# Fitting an antibody to a Sphingomonas JAB domain protein

How does an antibody grip a surface where greasy side chains lie among charged groups and exposed backbone? Covering nonpolar atoms is generally favorable, but a polar group that loses its water needs a new partner. That is the problem at this site on a JAB domain-containing protein from Sphingomonas. All structures and outcomes here are computed rather than measured, so read each binding effect as a prediction.

The target sequence: MGSLSVEQIRVMYLDSSYRLIKDQVVASGTRWKVRVEIHKILRKCILFDASAIIIAHNHPSSRWKPTPHDIESTRILAEASRLLSIEFVDHWIVTESGALSMRAAGLL

The starting antibody Fv: VH: QVQLQQSDAELVKPGASVKISCKASGYFFPGEDLHWVKQKPEQGLEWIGYIQFDDGETKYNEKFKGKATLTADKSSSTAYMQLNSLTSEDSAVYFCKMDIGPYWGQGTTLTVSS VL: DIVMTQSQKFMSTSLGNRVSVTCKASQNIDGYLAWFQQKPGQSPKTLIYSAKFRISGVPDRFTGSGSGTDFTLTINNVQSEDLAEYFCQQHYTDPYTFGGGTKLEIK

Numbering runs sequentially along each chain, without a standard antibody scheme, and binder residues are marked VH or VL. Each round is compared with the reference, the best design so far.

## 1. VH D33E and VL P95S

Would the antibody bind better or worse after VH D33E and VL P95S? Better, by prediction, and this variant becomes the reference. VH Glu33 keeps the aspartate's packing against target Trp64 and its salt bridge to Lys65. VL residue 95 has no steady target contact either way, but neighboring VL Tyr96 gains a hydrogen bond to target Lys65, while VH Gly31 and Asp99 lose some contact. The longer acid may reposition the lysine, though neither change can take sole credit.

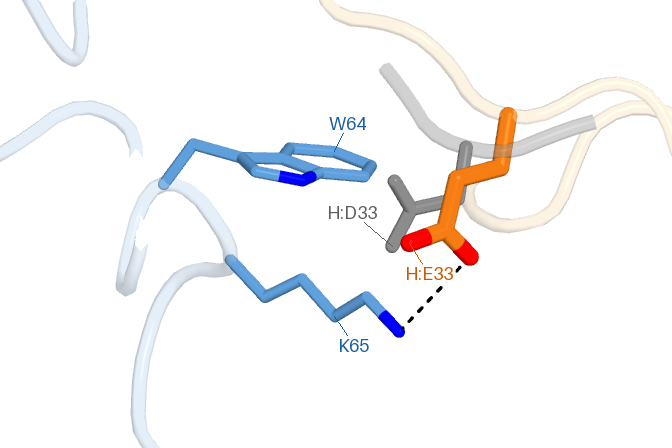
VH D33E beside target Trp64 and Lys65, with the old side chain gray, the new one orange and target residues blue. Each close-up shows one of several predicted models, with close polar atoms joined by dashes; only those that persist from model to model count as bonds in the text.

## 2. VH D54T

Is the interaction likely to be reinforced by VH D54T? No, it is likely left as is, and the reference stands. VH Asp54 hydrogen-bonds to target Ser97, which threonine only grazes. That bond seems to add little.

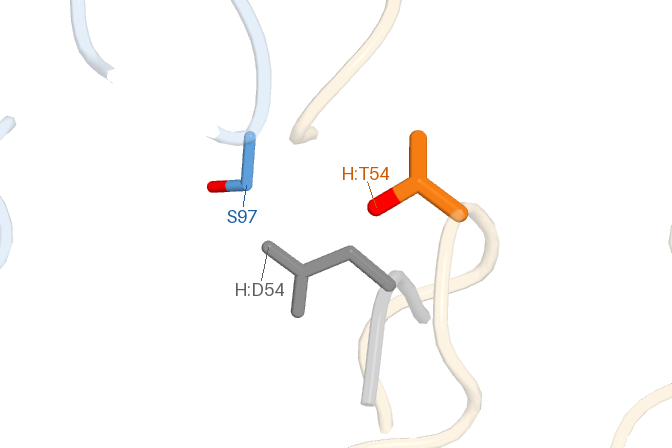
VH D54T beside target Ser97.

## 3. VH Y27I and D99W

Weaker or stronger: the binder with VH Y27I and D99W? Weaker in the prediction, so both are dropped. VH Tyr27 hydrogen-bonds to the backbone of target Ala99 and Ser101, and VH Asp99 pairs with target Lys65. Isoleucine lacks the hydroxyl and tryptophan the charge. Either loss could matter, but the variant cannot be placed reliably on the target.

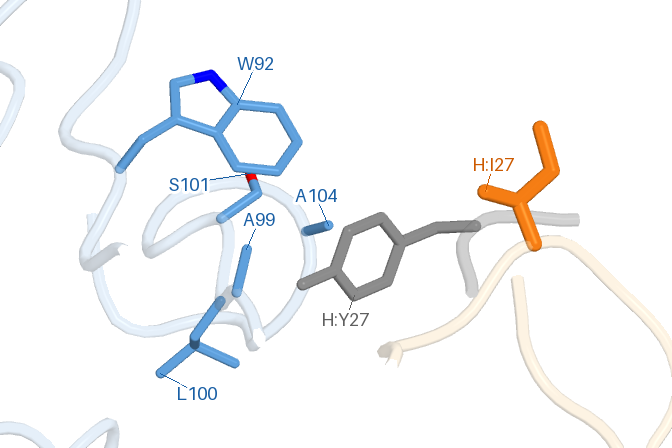
VH Y27I with target Trp92, Ala99, Leu100, Ser101 and Ala104.

## 4. VH I100S and VL F53R

Do VH I100S and VL F53R weaken the interaction? Yes, they are predicted to weaken it greatly, and neither is kept. VH Ile100 rests on target Trp64, Lys65 and Leu107, while VL Phe53 covers target Pro68, Ile71, Glu72 and Arg75. No dependable complex emerges, plausibly because two nonpolar contacts turn polar at once.

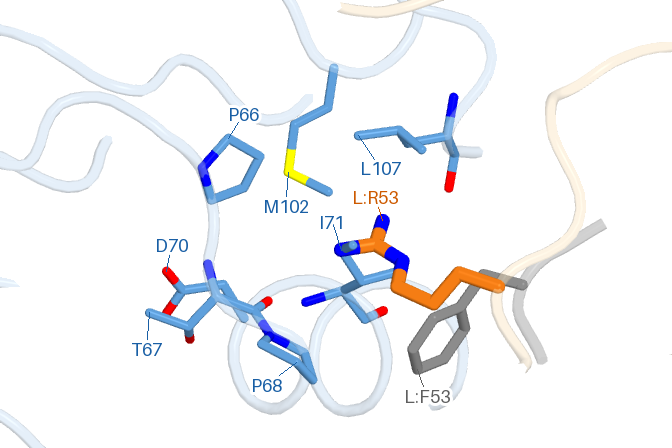
VL F53R, laid onto the earlier design's pose, near target Pro68, Asp70, Ile71 and Leu107.

## 5. VL Y49W and I55S

Are VL Y49W and I55S predicted to strengthen or weaken binding? They are predicted to weaken it sharply, and are discarded. The framework residue VL Tyr49 lies against target Ile71 and Leu107, and VL Ile55 against target Gly106. The larger ring may crowd its neighbors, or serine may leave a gap; the variant's placement is too uncertain to tell.

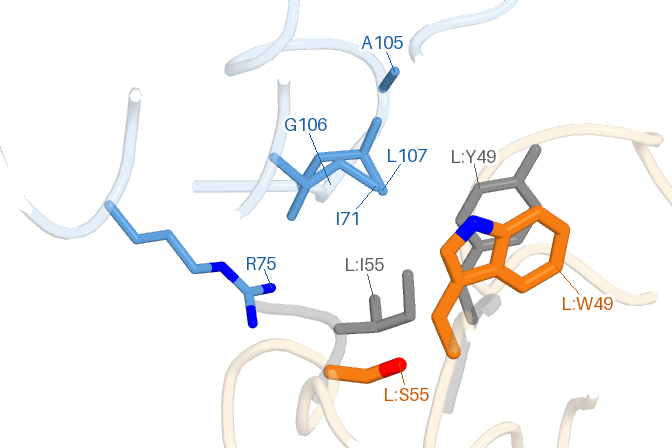
VL Y49W and I55S with target Ile71, Arg75, Ala105, Gly106 and Leu107.

## 6. VL F53W

Would the antibody bind better or worse after VL F53W? Far worse, the prediction says, so VL Phe53 stays. Its ring lies along the target helix from Pro68 to Arg75, whereas the tryptophan variant finds no convincing fit. Being aromatic is apparently not enough, and ring size may matter.

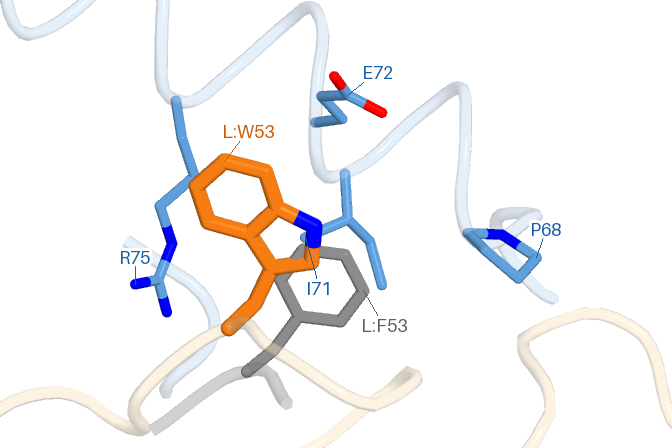
VL F53W with target Pro68, Ile71, Glu72 and Arg75.

## 7. VH F29I and E33M

Are VH F29I and E33M likely to reinforce the interaction? No, it likely stays similar, and the pair is not adopted. VH Phe29 touches target Trp64 and Gly98 through Leu100, but isoleucine reaches only Leu100. Methionine gives up the salt bridge to target Lys65. New contacts, including a hydrogen bond from VH Gln52 to target Arg63, may compensate.

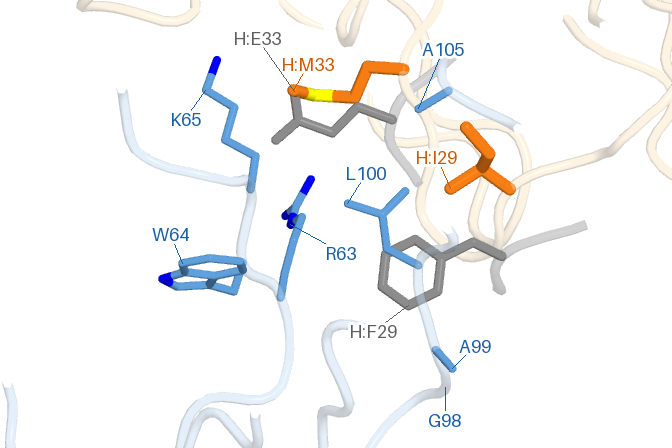
VH F29I and E33M near target Arg63, Trp64, Lys65 and Leu100.

## 8. VL S56Q

Weaker or stronger: the binder with VL S56Q? Weaker, as computed, so serine remains. Both residues touch target Gly106 and form the same backbone hydrogen bond with it. The contacts do not explain the decline.

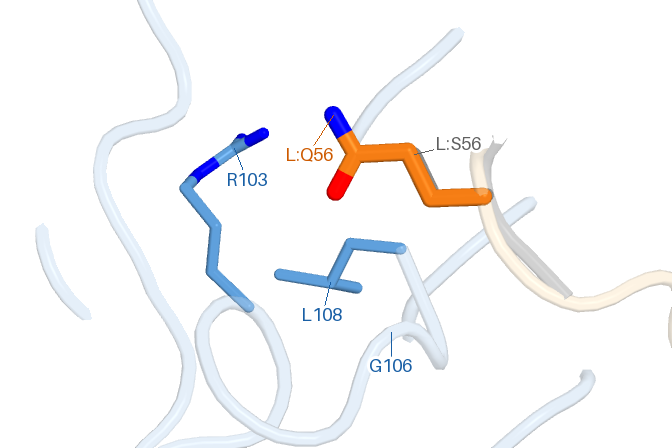
VL S56Q with target Arg103, Gly106 and Leu108.

## 9. VH I100Q

Does VH I100Q weaken the interaction? Yes, modeled binding falls steeply, and the reference holds. VH Ile100 sits among target Trp64, Lys65 and Leu107, and with glutamine no trustworthy arrangement appears. An amide probably sheds water here without finding enough hydrogen-bond partners.

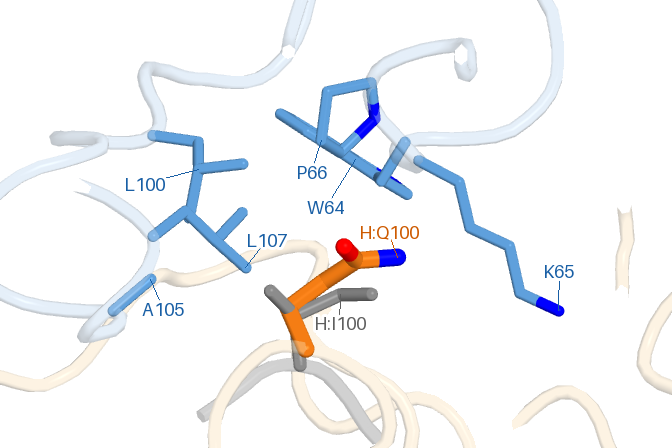
VH I100Q near target Trp64, Lys65, Pro66 and Leu107.

## 10. VH F29Y

Is VH F29Y predicted to strengthen or weaken binding? It is predicted to strengthen it, and joins the reference. The ring retains its contacts with target Trp64 and Gly98 through Leu100, and the side chain now also reaches Ser97 and hydrogen-bonds to Thr95. Adding a satisfied hydroxyl to an already fitted ring plausibly outweighs the contacts that nearby VH Tyr27 loses.

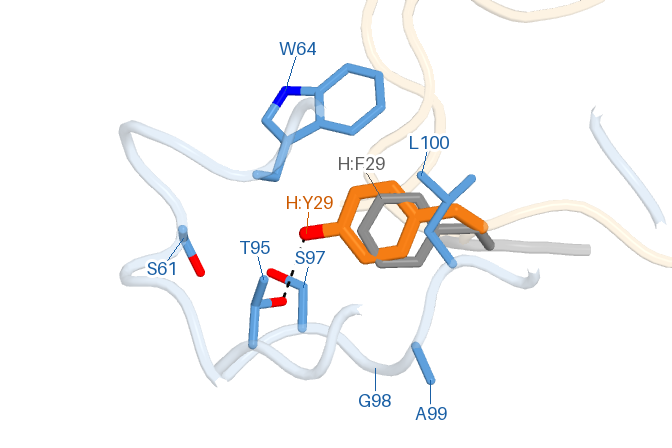
VH F29Y near target Trp64, Thr95 and Ser97 through Leu100.

## 11. VH I100V and VL K52A

Would the antibody bind better or worse after VH I100V and VL K52A? Better, as modeled, and both carry forward. Valine, smaller but still branched and nonpolar, keeps target Trp64 and Lys65 and adds Pro66. Alanine removes a salt bridge to target Glu72. VH Pro102 and Tyr103 gain contacts with target Gly106 and Ala105 respectively, suggesting that their loop settles more snugly, but the two changes' effects cannot be separated.

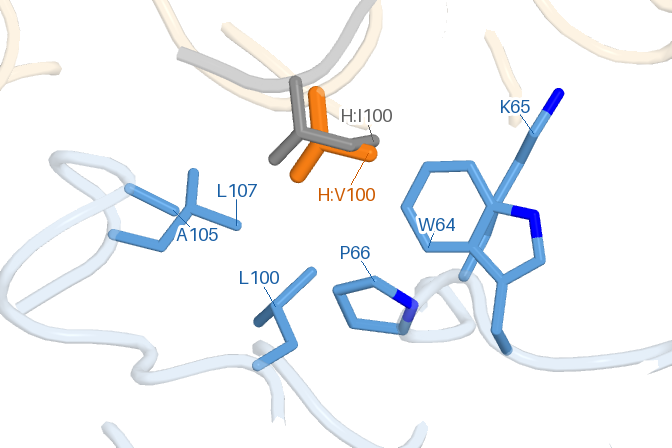
VH I100V near target Trp64, Lys65, Pro66 and Ala105.

## 12. VH Y29E

Is the interaction likely to be reinforced by VH Y29E? No, it is likely undermined severely, so tyrosine stays. VH Tyr29 spans target Trp64, Thr95 and Gly98 through Leu100, while the variant has no well-defined position. Glutamate can accept hydrogen bonds, but probably cannot replace the ring's surface and is costly to bury.

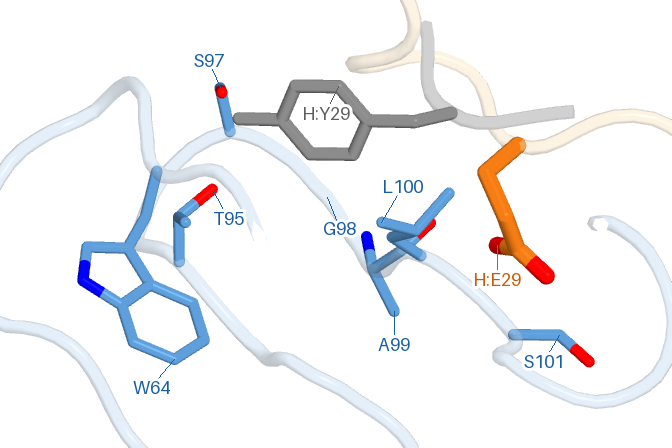
VH Y29E near target Trp64, Thr95 and Ser97 through Ser101.

## 13. VH Y29F and Y103G

Weaker or stronger: the binder with VH Y29F and Y103G? Much weaker, by prediction, and neither is retained. Phenylalanine loses the hydrogen bond to target Thr95. Glycine loses VH Tyr103's packing along target Ala104 through Gly106 and its hydrogen bonds to that backbone. Undoing round 10 presumably costs something, and the size of the drop suggests that VH Tyr103 matters too.

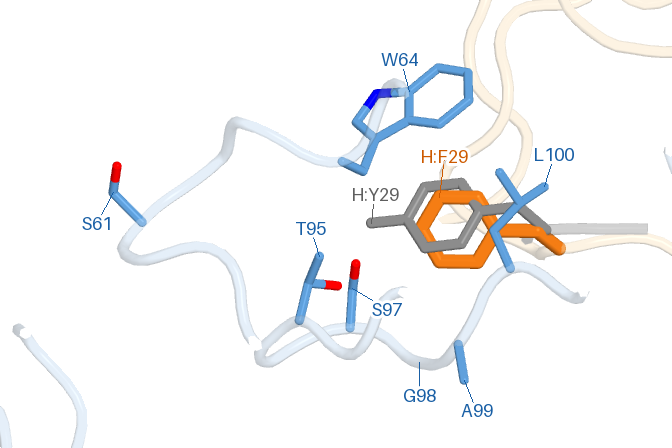
VH Y29F near target Trp64, Thr95 and Ser97 through Leu100.

## 14. VL Y32N

Does VL Y32N weaken the interaction? Yes, a large loss is predicted, and the change is set aside. VL Tyr32 leans on target Pro68, and aromatic rings commonly pair well with proline. Asparagine offers no comparable face, which may be why no reliable complex results.

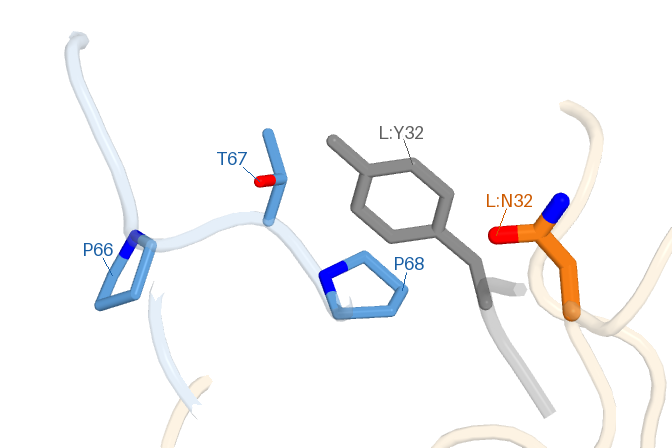
VL Y32N with target Pro66, Thr67 and Pro68.

## 15. VH V100Y and VL F53N

Are VH V100Y and VL F53N predicted to strengthen or weaken binding? They are predicted to weaken it greatly, leaving the reference unchanged. VH Val100 nestles against target Trp64 through Pro66, and VL Phe53 now meets target Ile71, Arg75, Leu107 and Leu108. Tyrosine may be too bulky or asparagine too small and polar, though the new contacts cannot be established.

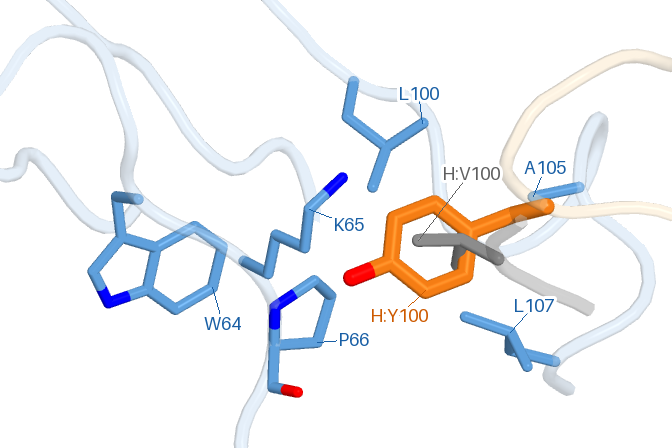
VH V100Y near target Trp64, Lys65, Pro66 and Leu107.

## 16. VL Y49A

Would the antibody bind better or worse after VL Y49A? It is expected to bind far worse, so tyrosine is kept. Alanine removes the ring covering target Ile71 and Leu107, and the binding geometry becomes uncertain. Together with round 5, this hints that the site suits a side chain of about tyrosine's size.

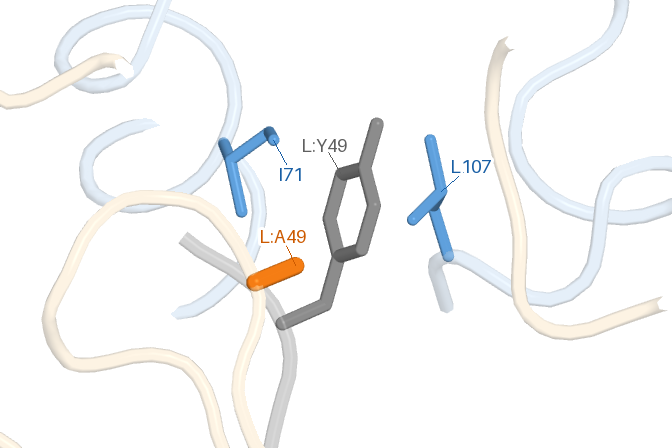
VL Y49A with target Ile71 and Leu107.

## Which design comes out ahead?

The round 11 design does, carrying VH F29Y, D33E and I100V with VL K52A and P95S. It is predicted to bind far better than the start, with moderate confidence in its modeled interface.

Its sequence: VH: QVQLQQSDAELVKPGASVKISCKASGYFYPGEELHWVKQKPEQGLEWIGYIQFDDGETKYNEKFKGKATLTADKSSSTAYMQLNSLTSEDSAVYFCKMDVGPYWGQGTTLTVSS VL: DIVMTQSQKFMSTSLGNRVSVTCKASQNIDGYLAWFQQKPGQSPKTLIYSAAFRISGVPDRFTGSGSGTDFTLTINNVQSEDLAEYFCQQHYTDSYTFGGGTKLEIK

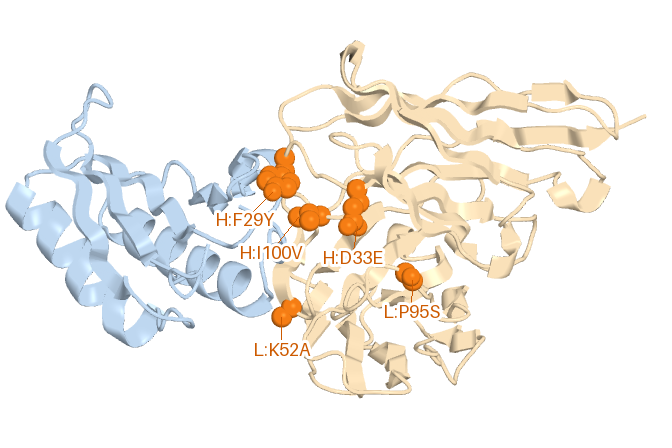
The whole final complex, with the target pale blue, the binder pale orange and side chains that differ from the start as orange spheres.

## What does this target want from a binder?

The predictions favor well-fitted aromatic rings: VL Tyr32 on target Pro68, and VL Tyr49 and Phe53 over target Ile71 and Leu107. They favor tyrosine where a hydroxyl finds a partner, most clearly VH Tyr29 with target Thr95. VH Tyr27 and Tyr103 seem to do likewise with the target backbone, though each is tested only in a paired change. At VH position 100, beside target Trp64, they favor a compact nonpolar residue such as valine or isoleucine.

The acids VH Glu33 and Asp99 suit target Lys65, but salt bridges look more negotiable: those from VH Glu33 and VL Lys52 each disappear in a paired change without a net predicted loss. The predictions argue against stripping or enlarging the VL rings, making VH position 100 polar, and placing an acid at VH position 29 or glutamine at VL position 56.